The target was a DUF736 domain-containing protein: MSIIANMKKQENGSFEGKLKTATLNLHLKLQPIGDAEANDNKPDFRAKIGSFEAGAGWNKISDNQNPYISVQIDAPEFPNPIYANLVQKDDQYILIWSRQN

The starting antibody Fv, numbered sequentially along each chain: VH: DVQLQESGPSLVKPSQTLSLTCSVTGDSVTSRHWSWIRKFPGNRLEYMGYVTLSGSAFYNPSLKSRISITRDTSKNQYYLDLNSVTTEDTATYYCANNALQYWGQGTLVTVSA VL: DIVLTQSPATLSVTPGNSVSLSCRASQSVSNNLHWYQQKSHESPRLLIKAASTLASGIPSRFSGSGSGTDFTLSINSVETEDFGMYFCQQWTLSGTTFGGGTKLEIK

Structure prediction before any mutation:
């Protein structure tokens, strides 16, 4: 598993930071959604790279009783979607990626 | 059977530190995250923070400059310290597990000169 | 912080009738919303977890629904023991907050 971003929680509830990998150096924003009721599949966050709508995030609680945001982002230049979890470590929020099938 | 019991002073003077103890029985203080919650006059509940399985703590941002939550694994207890109290900190203080399923009975702390 | 707005503030009901209590979140929380009952001089009691899952030992006349931002606690055929305060609570990476409560009282 790899840390691919350090993010900061903003006053409006968004999370912002730099997505850094071997080839990527992008500004990532998770923007909260305040829309009306939906099923469990409706996202809680819009994920943006600059002005590009790259994906979504969902509020989750782990089996170990830790809250996190499940993040999925994709773009035409990505060879595959990126799946990662935003978690709190001390005073910081880190986006953790691991290889999926 | 998990049981929680708050203890500490019922009266604290302004500017002092409010210190409370939660005694845990029926479970280990190291097996869960453990929380402090308070209820103000007028029935408003405020989540104050929690201590994790590893002993790290996370706090409500509104309290972060004044609050400390710690534990003592040998006594199976965890603690709340709230610094620089004012009359606005008068509340009933509860300890609970992080899922807020098991609660102590609550202890009223009055902040008054 | 995610603000939880409960309505109505007070709900008067005759025992035997059914009621619904509303909780609205300022940001989407998926199903991470929980309901508590607190009677006078008692600690809060978990009723519903994860929007709709009935907690152990809670009577089936209680039910919860909703996801995202709009949530409802329903009590089918209110009994005299049900009067008291009801709170919603959310727990996400954004933090933990409680609603302001709804007082359920006898009409």
């Amino acid at each position: 598993m790899s840390i691919i971003a350090n993010m900061k929680k903003q006053e409006n509830g968004s999370f912002e930071g730099k997505l850094k990998t071997a080839t990527l150096n992008l500004h990532l924003k998770l923007q909260p959604i305040g829309d009306a009721e939906a099923n469990d599949n409706k996202p809680d966050f819009r994920a943006k790279i600059g002005s590009f709508e790259a994906g979504a995030g969902w509020n989750k609680i782990s089996d170990n009783q830790n809250p996190y945001i499940s993040v999925q982002i994709d773009a035409p230049e990505f060879p595959n979607p990126i799946y990662a979890n935003l978690v709190q470590k001390d005073d910081q929020y880190i986006l953790i990626w691991s290889r999926q099938n | 059977d998990v049981q929680l019991q708050e203890s500490g002073p019922s009266l604290v003077k302004p500017s002092q530190t409010l210190s409370l103890t939660c005694s845990v029985t029926g479970d280990s203080v190291t097996s869960r995250h453990w929380s402090w919650i308070r209820k103000f006059p007028g029935n408003r509940l405020e989540y104050m923070g929690y201590v994790t399985l590893s002993g790290s703590a996370f706090y409500n941002p509104s309290l972060k400059s004044r609050i400390s939550i710690t534990r003592d694994t040998s006594k199976n207890q965890y603690y709340l310290d709230l610094n620089s109290v004012t009359t606005e900190d008068t509340a009933t203080y509860y300890c609970a597990n992080n899922a807020l399923q098991y609660w102590g009975q609550g202890t009223l702390v009055t902040v008054s000169a | 912080d995610i603000v939880l707005t409960q309505s109505p503030a007070t709900l008067s009901v005759t025992p035997g009738n059914s009621v619904s209590l509303s909780c609205r979140a300022s940001q989407s929380v998926s199903n991470n919303l929980h309901w508590y009952q607190q009677k006078s001089h008692e600690s809060p009691r978990l009723l519903i977890k994860a929007a709709s899952t009935l907690a152990s030992g809670i009577p089936s006349r209680f039910s919860g629904s909703g996801s995202g931002t709009d949530f409802t606690l329903s009590i089918n055929s209110v009994e005299t023991e049900d009067f008291g305060m009801y709170f919603c609570q959310q727990w996400t990476l954004s933090g933990t907050t409680f609603g302001g409560g709804t007082k359920l009282e006898i009409k």

All structures and binding changes described here were predicted by a computational model, and none was measured.

Step 1 changed light-chain Thr92 to Gln and Ser94 to Glu. Thr92 had rested against target Asn59, and the Ser94 backbone had hydrogen-bonded to target Lys9. The pair was predicted to come out far behind the starting design, which remained the reference, the best design so far. The variant could not be placed reliably on the target, so any explanation is tentative, but the longer side chains may not have fitted.

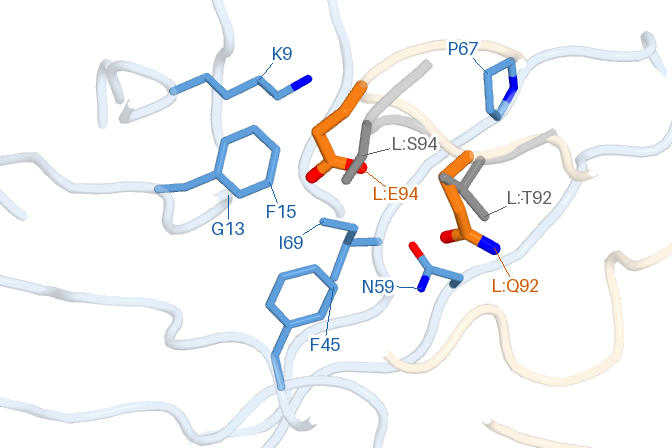
Light-chain Thr92 to Gln and Ser94 to Glu are laid onto the reference pose, with old side chains gray, new ones orange and target residues, including Lys9, Phe15 and Asn59, blue. In every panel, a dashed line is a polar contact in that particular model; the description keeps to bonds found in a majority of the models.

Step 2 changed heavy-chain Phe58 to His and light-chain Gly95 to Thr. Phe58 had packed against target Gln88 and Asp90, while Gly95 had no lasting contact. After these edits, the binder showed a loss in computed affinity. His58 only grazed the target, and Thr95 found no partner. The binder shifted, gaining polar contacts with target Glu11, Gln88 and Asp91 but losing contacts with Pro32, Ile33 and Asn66, apparently a poor exchange.

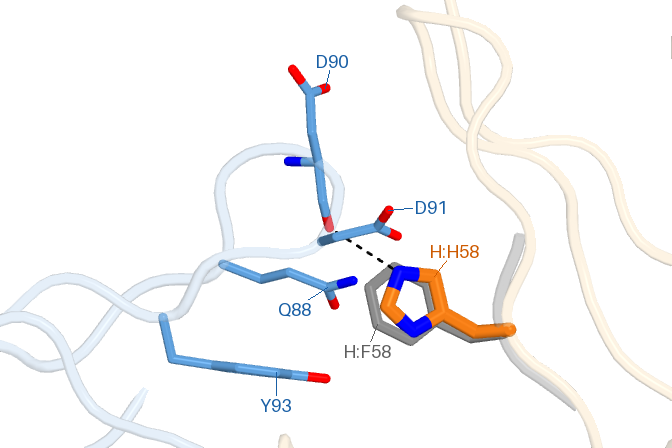
Heavy-chain Phe58 to His is shown near target Gln88, Asp90, Asp91 and Tyr93, with the old binder laid onto the new pose.

Step 3 changed light-chain Ser28 to Ala and Leu93 to Phe. Ser28 had hydrogen-bonded to target Ile33, Asp44 and Asn59, and Leu93 had sat in a largely hydrophobic target patch including Phe15, Pro67, Ile69 and Leu86. The predicted outcome was a large loss of binding. No dependable complex emerged. Alanine lacks the hydroxyl that bonded to Asp44, and phenylalanine may have been too bulky for the patch; either could have been responsible.

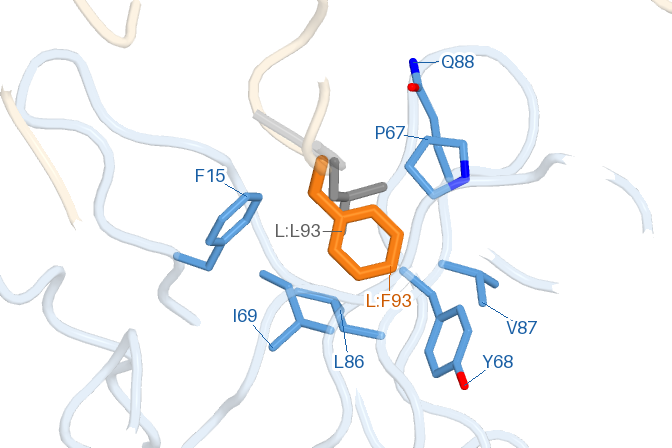
Light-chain Leu93 to Phe is laid onto the reference pose among target Phe15, Pro67, Ile69 and Leu86.

Step 4 changed heavy-chain Phe58 to Ser, beside target Gln88 and Asp90, and light-chain Leu93 to Ile, in the hydrophobic patch. If tested, the variant was expected to fall behind the reference. Ile93 still covered the patch and also reached Gln88, whereas Ser58 merely brushed Gln88. Lost ring packing was a plausible cause, although isoleucine's different branching may also have mattered.

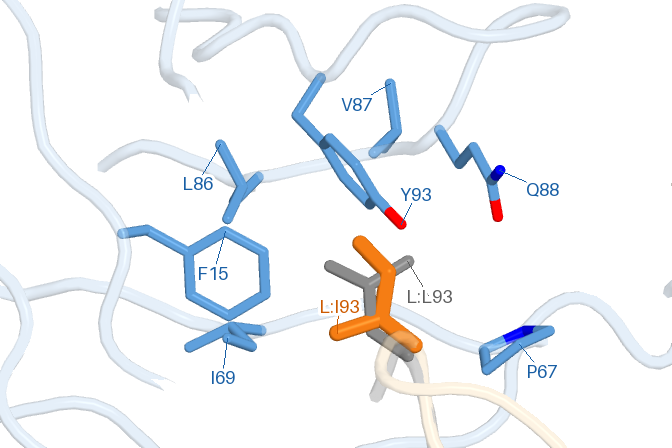
Light-chain Leu93 to Ile is shown with target Phe15, Pro67, Ile69, Leu86 and Gln88.

Step 5 changed heavy-chain His33 to Ser and light-chain Trp91 to His. His33 had hydrogen-bonded to target Asn66, and Trp91 had lain against target Ile61, Gln65 and Pro67. After these edits, the binder showed a gain in predicted affinity and became the reference. Ser33 bonded to the backbone of target Asn64, and His91 kept the packing with Ile61 and Pro67. Heavy-chain Leu53 and Ala99 now met target Asn64 and Gln65, respectively, suggesting that smaller side chains let this stretch settle closer to the heavy chain.

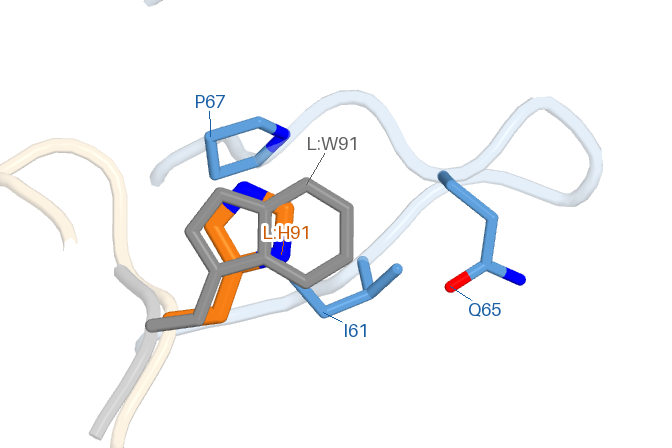
Light-chain Trp91 to His is shown beside target Ile61, Gln65 and Pro67.

Step 6 changed light-chain Ser28 to Gly and Ser30 to Val, in CDR-L1. Both serines had hydrogen-bonded to target Asp44. The modelled outcome was a large loss of binding. Gly28 made backbone bonds to target Asp44 and Asn59, but Val30 only skimmed Asn59 and Lys60. The binder moved, losing its heavy-chain contacts with target Asn64 and the salt bridge from heavy-chain Lys64 to target Asp91. The Asp44 carboxylate probably needed hydroxyl partners, which neither new residue could supply.

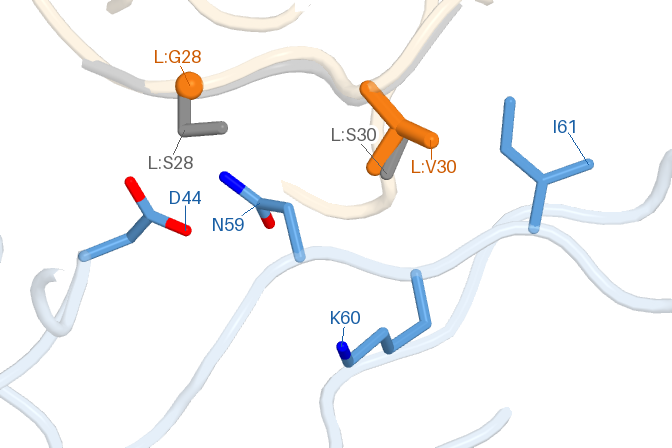
Light-chain Ser28 to Gly and Ser30 to Val are shown near target Asp44, Asn59 and Lys60, with the old binder laid onto the new pose.

Step 7 changed heavy-chain Ser56 to Phe and light-chain Val29 to His. Ser56 had made no consistent contact, and Val29 had lightly touched target Asp44 and Asn59. The variant was predicted to trail the reference by a wide margin. Its position on the target was uncertain, and the sparse original contacts did not explain the loss. One possibility is that Val29 supported the shape of CDR-L1.

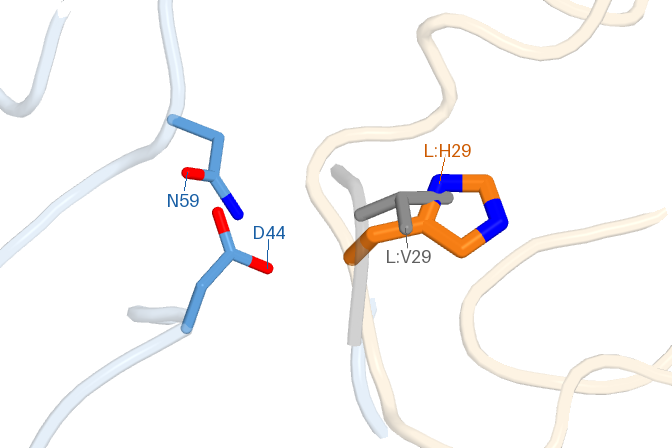
Light-chain Val29 to His is shown with target Asp44 and Asn59.

Step 8 changed light-chain Val29 to Leu and Gly95 to Glu. Val29 had lain at the fringe of target Asp44 and Asn59, and Gly95 had just reached target Lys9. After these edits, computed affinity fell steeply. Leu29 remained marginal and Glu95 had no stable contact. Light-chain Thr69 picked up target Ala38, while light-chain His91 lost target Ile61. A larger residue at either edited position may have distorted its loop.

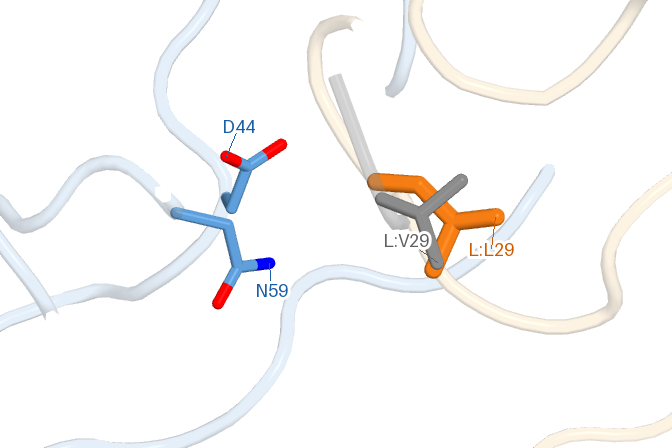
Light-chain Val29 to Leu is shown next to target Asp44 and Asn59.

Step 9 changed heavy-chain Tyr50 to Lys and light-chain Ser28 to Pro. Tyr50 had grazed target Asn66 and Pro67, and Ser28 had bonded to target Ile33, Asp44 and Asn59. The outcome was a predicted loss of binding. Lys50 hardly reached Asn66. Pro28 kept the Asn59 bond but, with neither an amide hydrogen nor a hydroxyl, only leaned on Ile33 and Asp44, which probably contributed. The heavy chain gained a bond to target Asp90 but lost its contacts with Asn64 and Asp91.

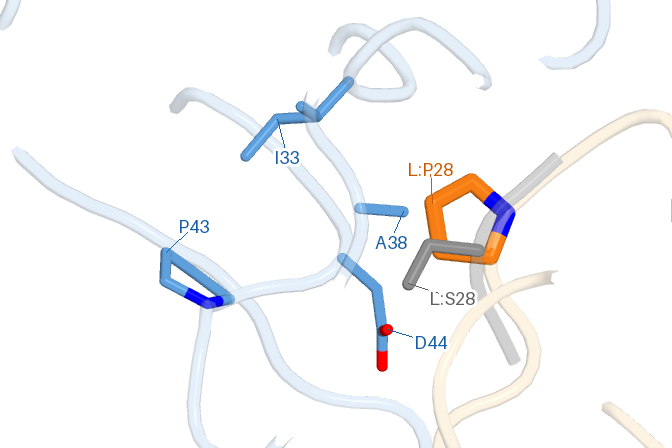
Light-chain Ser28 to Pro is shown among target Ile33, Ala38, Pro43 and Asp44.

Step 10 changed heavy-chain Ser33 to Asn and light-chain His91 to Phe. Ser33 had bonded to the backbone of target Asn64, and His91 had packed against target Ile61 and Pro67. If tested, this design was expected to come out ahead, and it became the reference. Asn33 kept the Asn64 bond and added bonds to target Asn66 and the Gln65 backbone, while Phe91 retained the same packing partners. An amide that both donates and accepts hydrogen bonds probably suited that polar stretch, as a nonpolar ring suited Ile61 and Pro67, but their contributions were not separated.

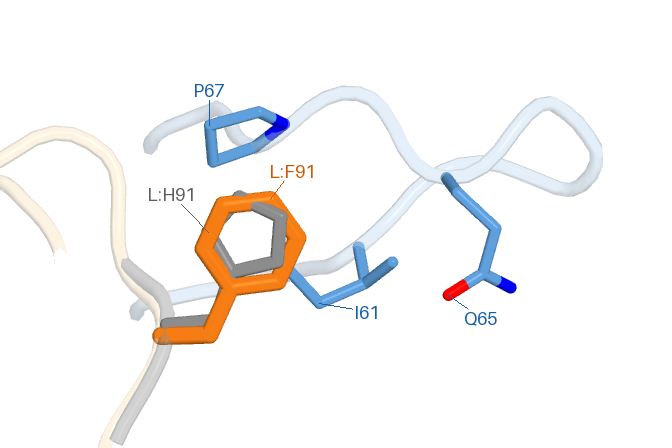
Light-chain His91 to Phe is shown beside target Ile61, Gln65 and Pro67.

Step 11 changed heavy-chain Asn98 to Gly and light-chain Thr96 to Ser. Asn98, in CDR-H3, had hydrogen-bonded to the backbone of target Gln65, and Thr96, in CDR-L3, had no persistent contact. After these edits, the binder showed a gain in modelled affinity, and both were carried forward. Gly98 scarcely touched Gln65 and Ser96 found no partner, so the contacts did not explain the gain. Smaller residues may have eased crowding between the loops.

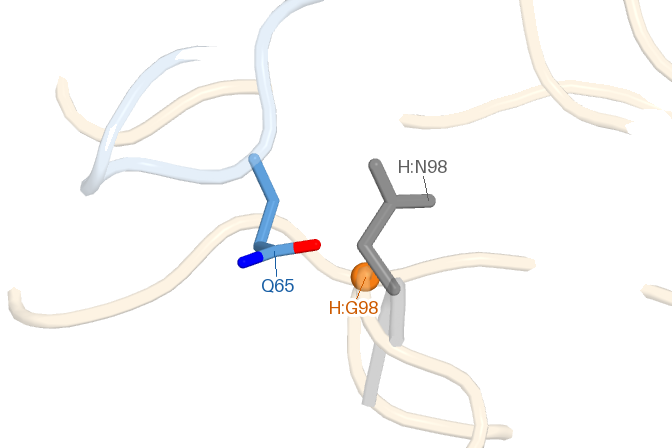
Heavy-chain Asn98 to Gly is shown with target Gln65.

Step 12 changed heavy-chain Tyr50 to Trp and light-chain Gly95 to Pro. Both old residues had made only glancing contact, Tyr50 with target Asn66 and Pro67 and Gly95 with target Lys9. The computed outcome was a large loss of binding. No well-defined binding arrangement was found. Proline may have blocked a backbone shape that glycine allowed, or the larger indole may have lacked room.

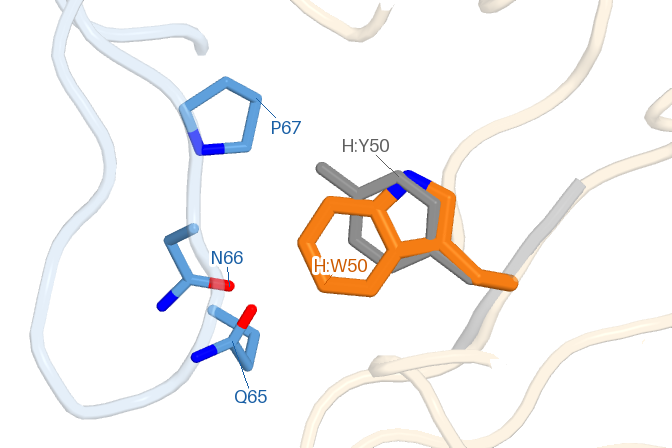
Heavy-chain Tyr50 to Trp is laid onto the reference pose near target Gln65, Asn66 and Pro67.

Step 13 changed light-chain Thr92 to Leu and Ser94 to Trp. Thr92 had packed against target Asn59, and the Ser94 backbone had bonded to target Lys9. The variant was predicted to land far behind the reference. Both contacts survived, and Trp94 added packing against target Lys9, Gly13, Phe15 and Phe45, but light-chain Phe91 lost target Ile61. As in step 1, extra bulk may have pushed CDR-L3 out of its best fit, at a cost the added contacts did not repay.

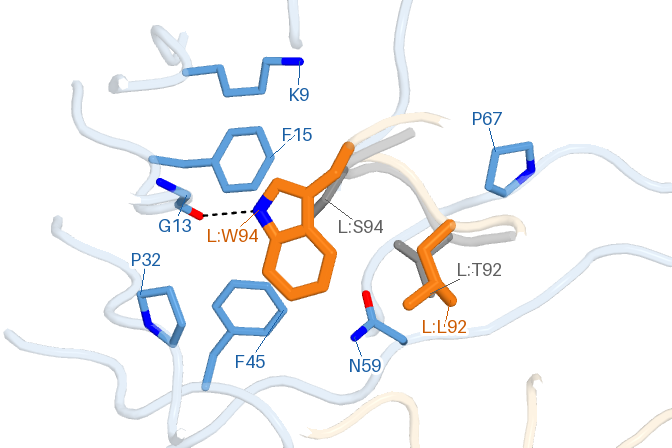
Light-chain Thr92 to Leu and Ser94 to Trp are shown with target Lys9, Gly13, Phe15, Phe45 and Asn59.

Step 14 changed heavy-chain Phe58 to Gln and light-chain Asn32 to Ile. Phe58 had rested on target Gln88, and Asn32 had bonded to the backbone of target Asn59. After these edits, predicted affinity was about level with the reference, which was kept. Gln58 both packed against Gln88 and hydrogen-bonded to it, while Ile32 replaced a hydrogen bond with packing along target Asn59, Lys60 and Ile61. Each exchange may have been neutral, or one may have offset the other.

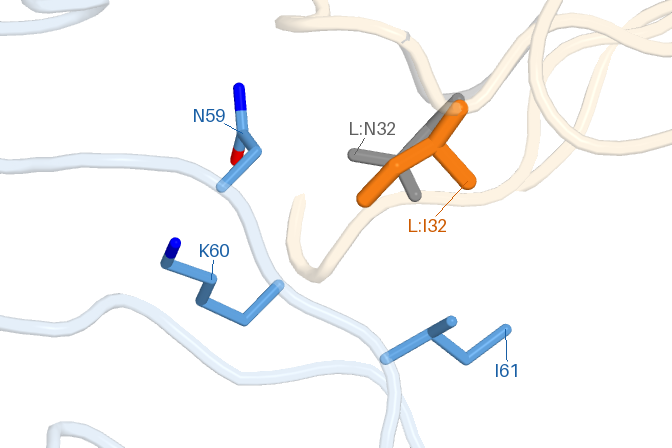
Light-chain Asn32 to Ile is shown alongside target Asn59, Lys60 and Ile61.

Step 15 changed heavy-chain Gly98 to Asn and light-chain Gly95 to Tyr. The glycines had only brushed target Gln65 and Lys9, respectively. The outcome was a loss of predicted binding. Asn98 regained its bond to the Gln65 backbone and packed against that residue, Tyr95 stayed at the edge of Lys9, and light-chain Leu93 lost target Gln88. Together with step 11, this suggested that the Asn98 bond was worth little, although replacing Gly95 could also have caused the loss.

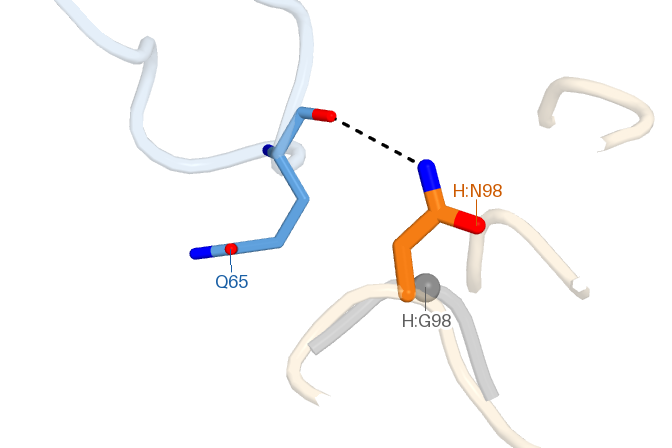
Heavy-chain Gly98 to Asn is shown beside target Gln65.

Step 16 changed light-chain Leu93 to Gly and Ser94 to Thr. Leu93 had covered the target's hydrophobic patch, and the Ser94 backbone had bonded to target Lys9. If tested, the variant was expected to fall far behind the reference. It had no reliable placement on the target. Removing the leucine side chain probably left the patch bare, though a cost from Thr94 could not be excluded.

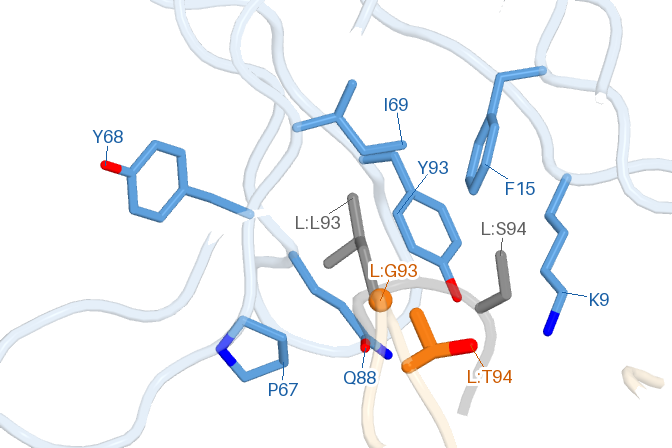
Light-chain Leu93 to Gly and Ser94 to Thr are laid onto the reference pose near target Lys9, Phe15, Pro67 and Ile69.

The best design overall came from step 11. Relative to the start, it carried heavy-chain His33 to Asn and Asn98 to Gly, with light-chain Trp91 to Phe and Thr96 to Ser. It was predicted to bind far better than the starting design, and its interface was modelled with confidence.

Its sequence: VH: DVQLQESGPSLVKPSQTLSLTCSVTGDSVTSRNWSWIRKFPGNRLEYMGYVTLSGSAFYNPSLKSRISITRDTSKNQYYLDLNSVTTEDTATYYCANGALQYWGQGTLVTVSA VL: DIVLTQSPATLSVTPGNSVSLSCRASQSVSNNLHWYQQKSHESPRLLIKAASTLASGIPSRFSGSGSGTDFTLSINSVETEDFGMYFCQQFTLSGSTFGGGTKLEIK

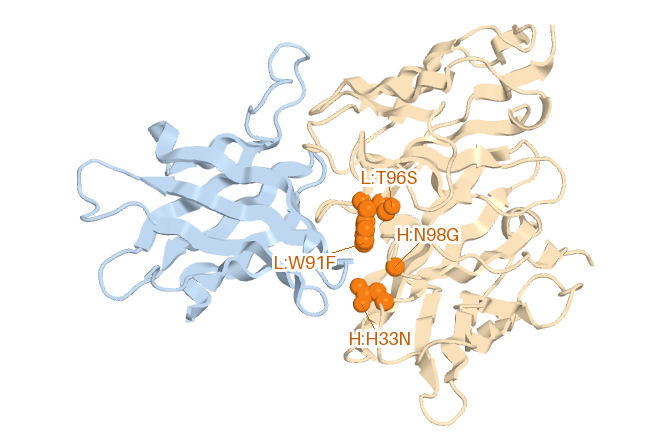
The whole final complex is shown with the target pale blue, the binder pale orange and the side chains that differ from the start as orange spheres.

The predictions favored a light chain anchored in two places. Leu93 covered the target patch around Phe15, Pro67, Ile69 and Leu86, and the small hydroxyl side chains of Ser28 and Ser30 bonded to target Asp44, with the Ser28 backbone also pairing with target Ile33. Along the target stretch from Ile61 to Pro67, they favored a medium-sized nonpolar ring at light-chain 91 and a hydrogen-bonding amide at heavy-chain 33, together with small residues at heavy-chain 98 and light-chain 96. Heavy-chain 58 did best with a side chain that packed against target Gln88, whether Phe or, alongside light-chain Ile32, Gln.

Because the edits came in pairs, these preferences for single positions were inferences. Within that limit, the predictions argued against replacing light-chain Leu93 or the serines facing target Asp44, enlarging light-chain Val29, Thr92, Ser94 or Gly95, and putting Lys or Trp at heavy-chain 50. They favored compact residues around the anchors, even where a larger side chain could touch more of the target.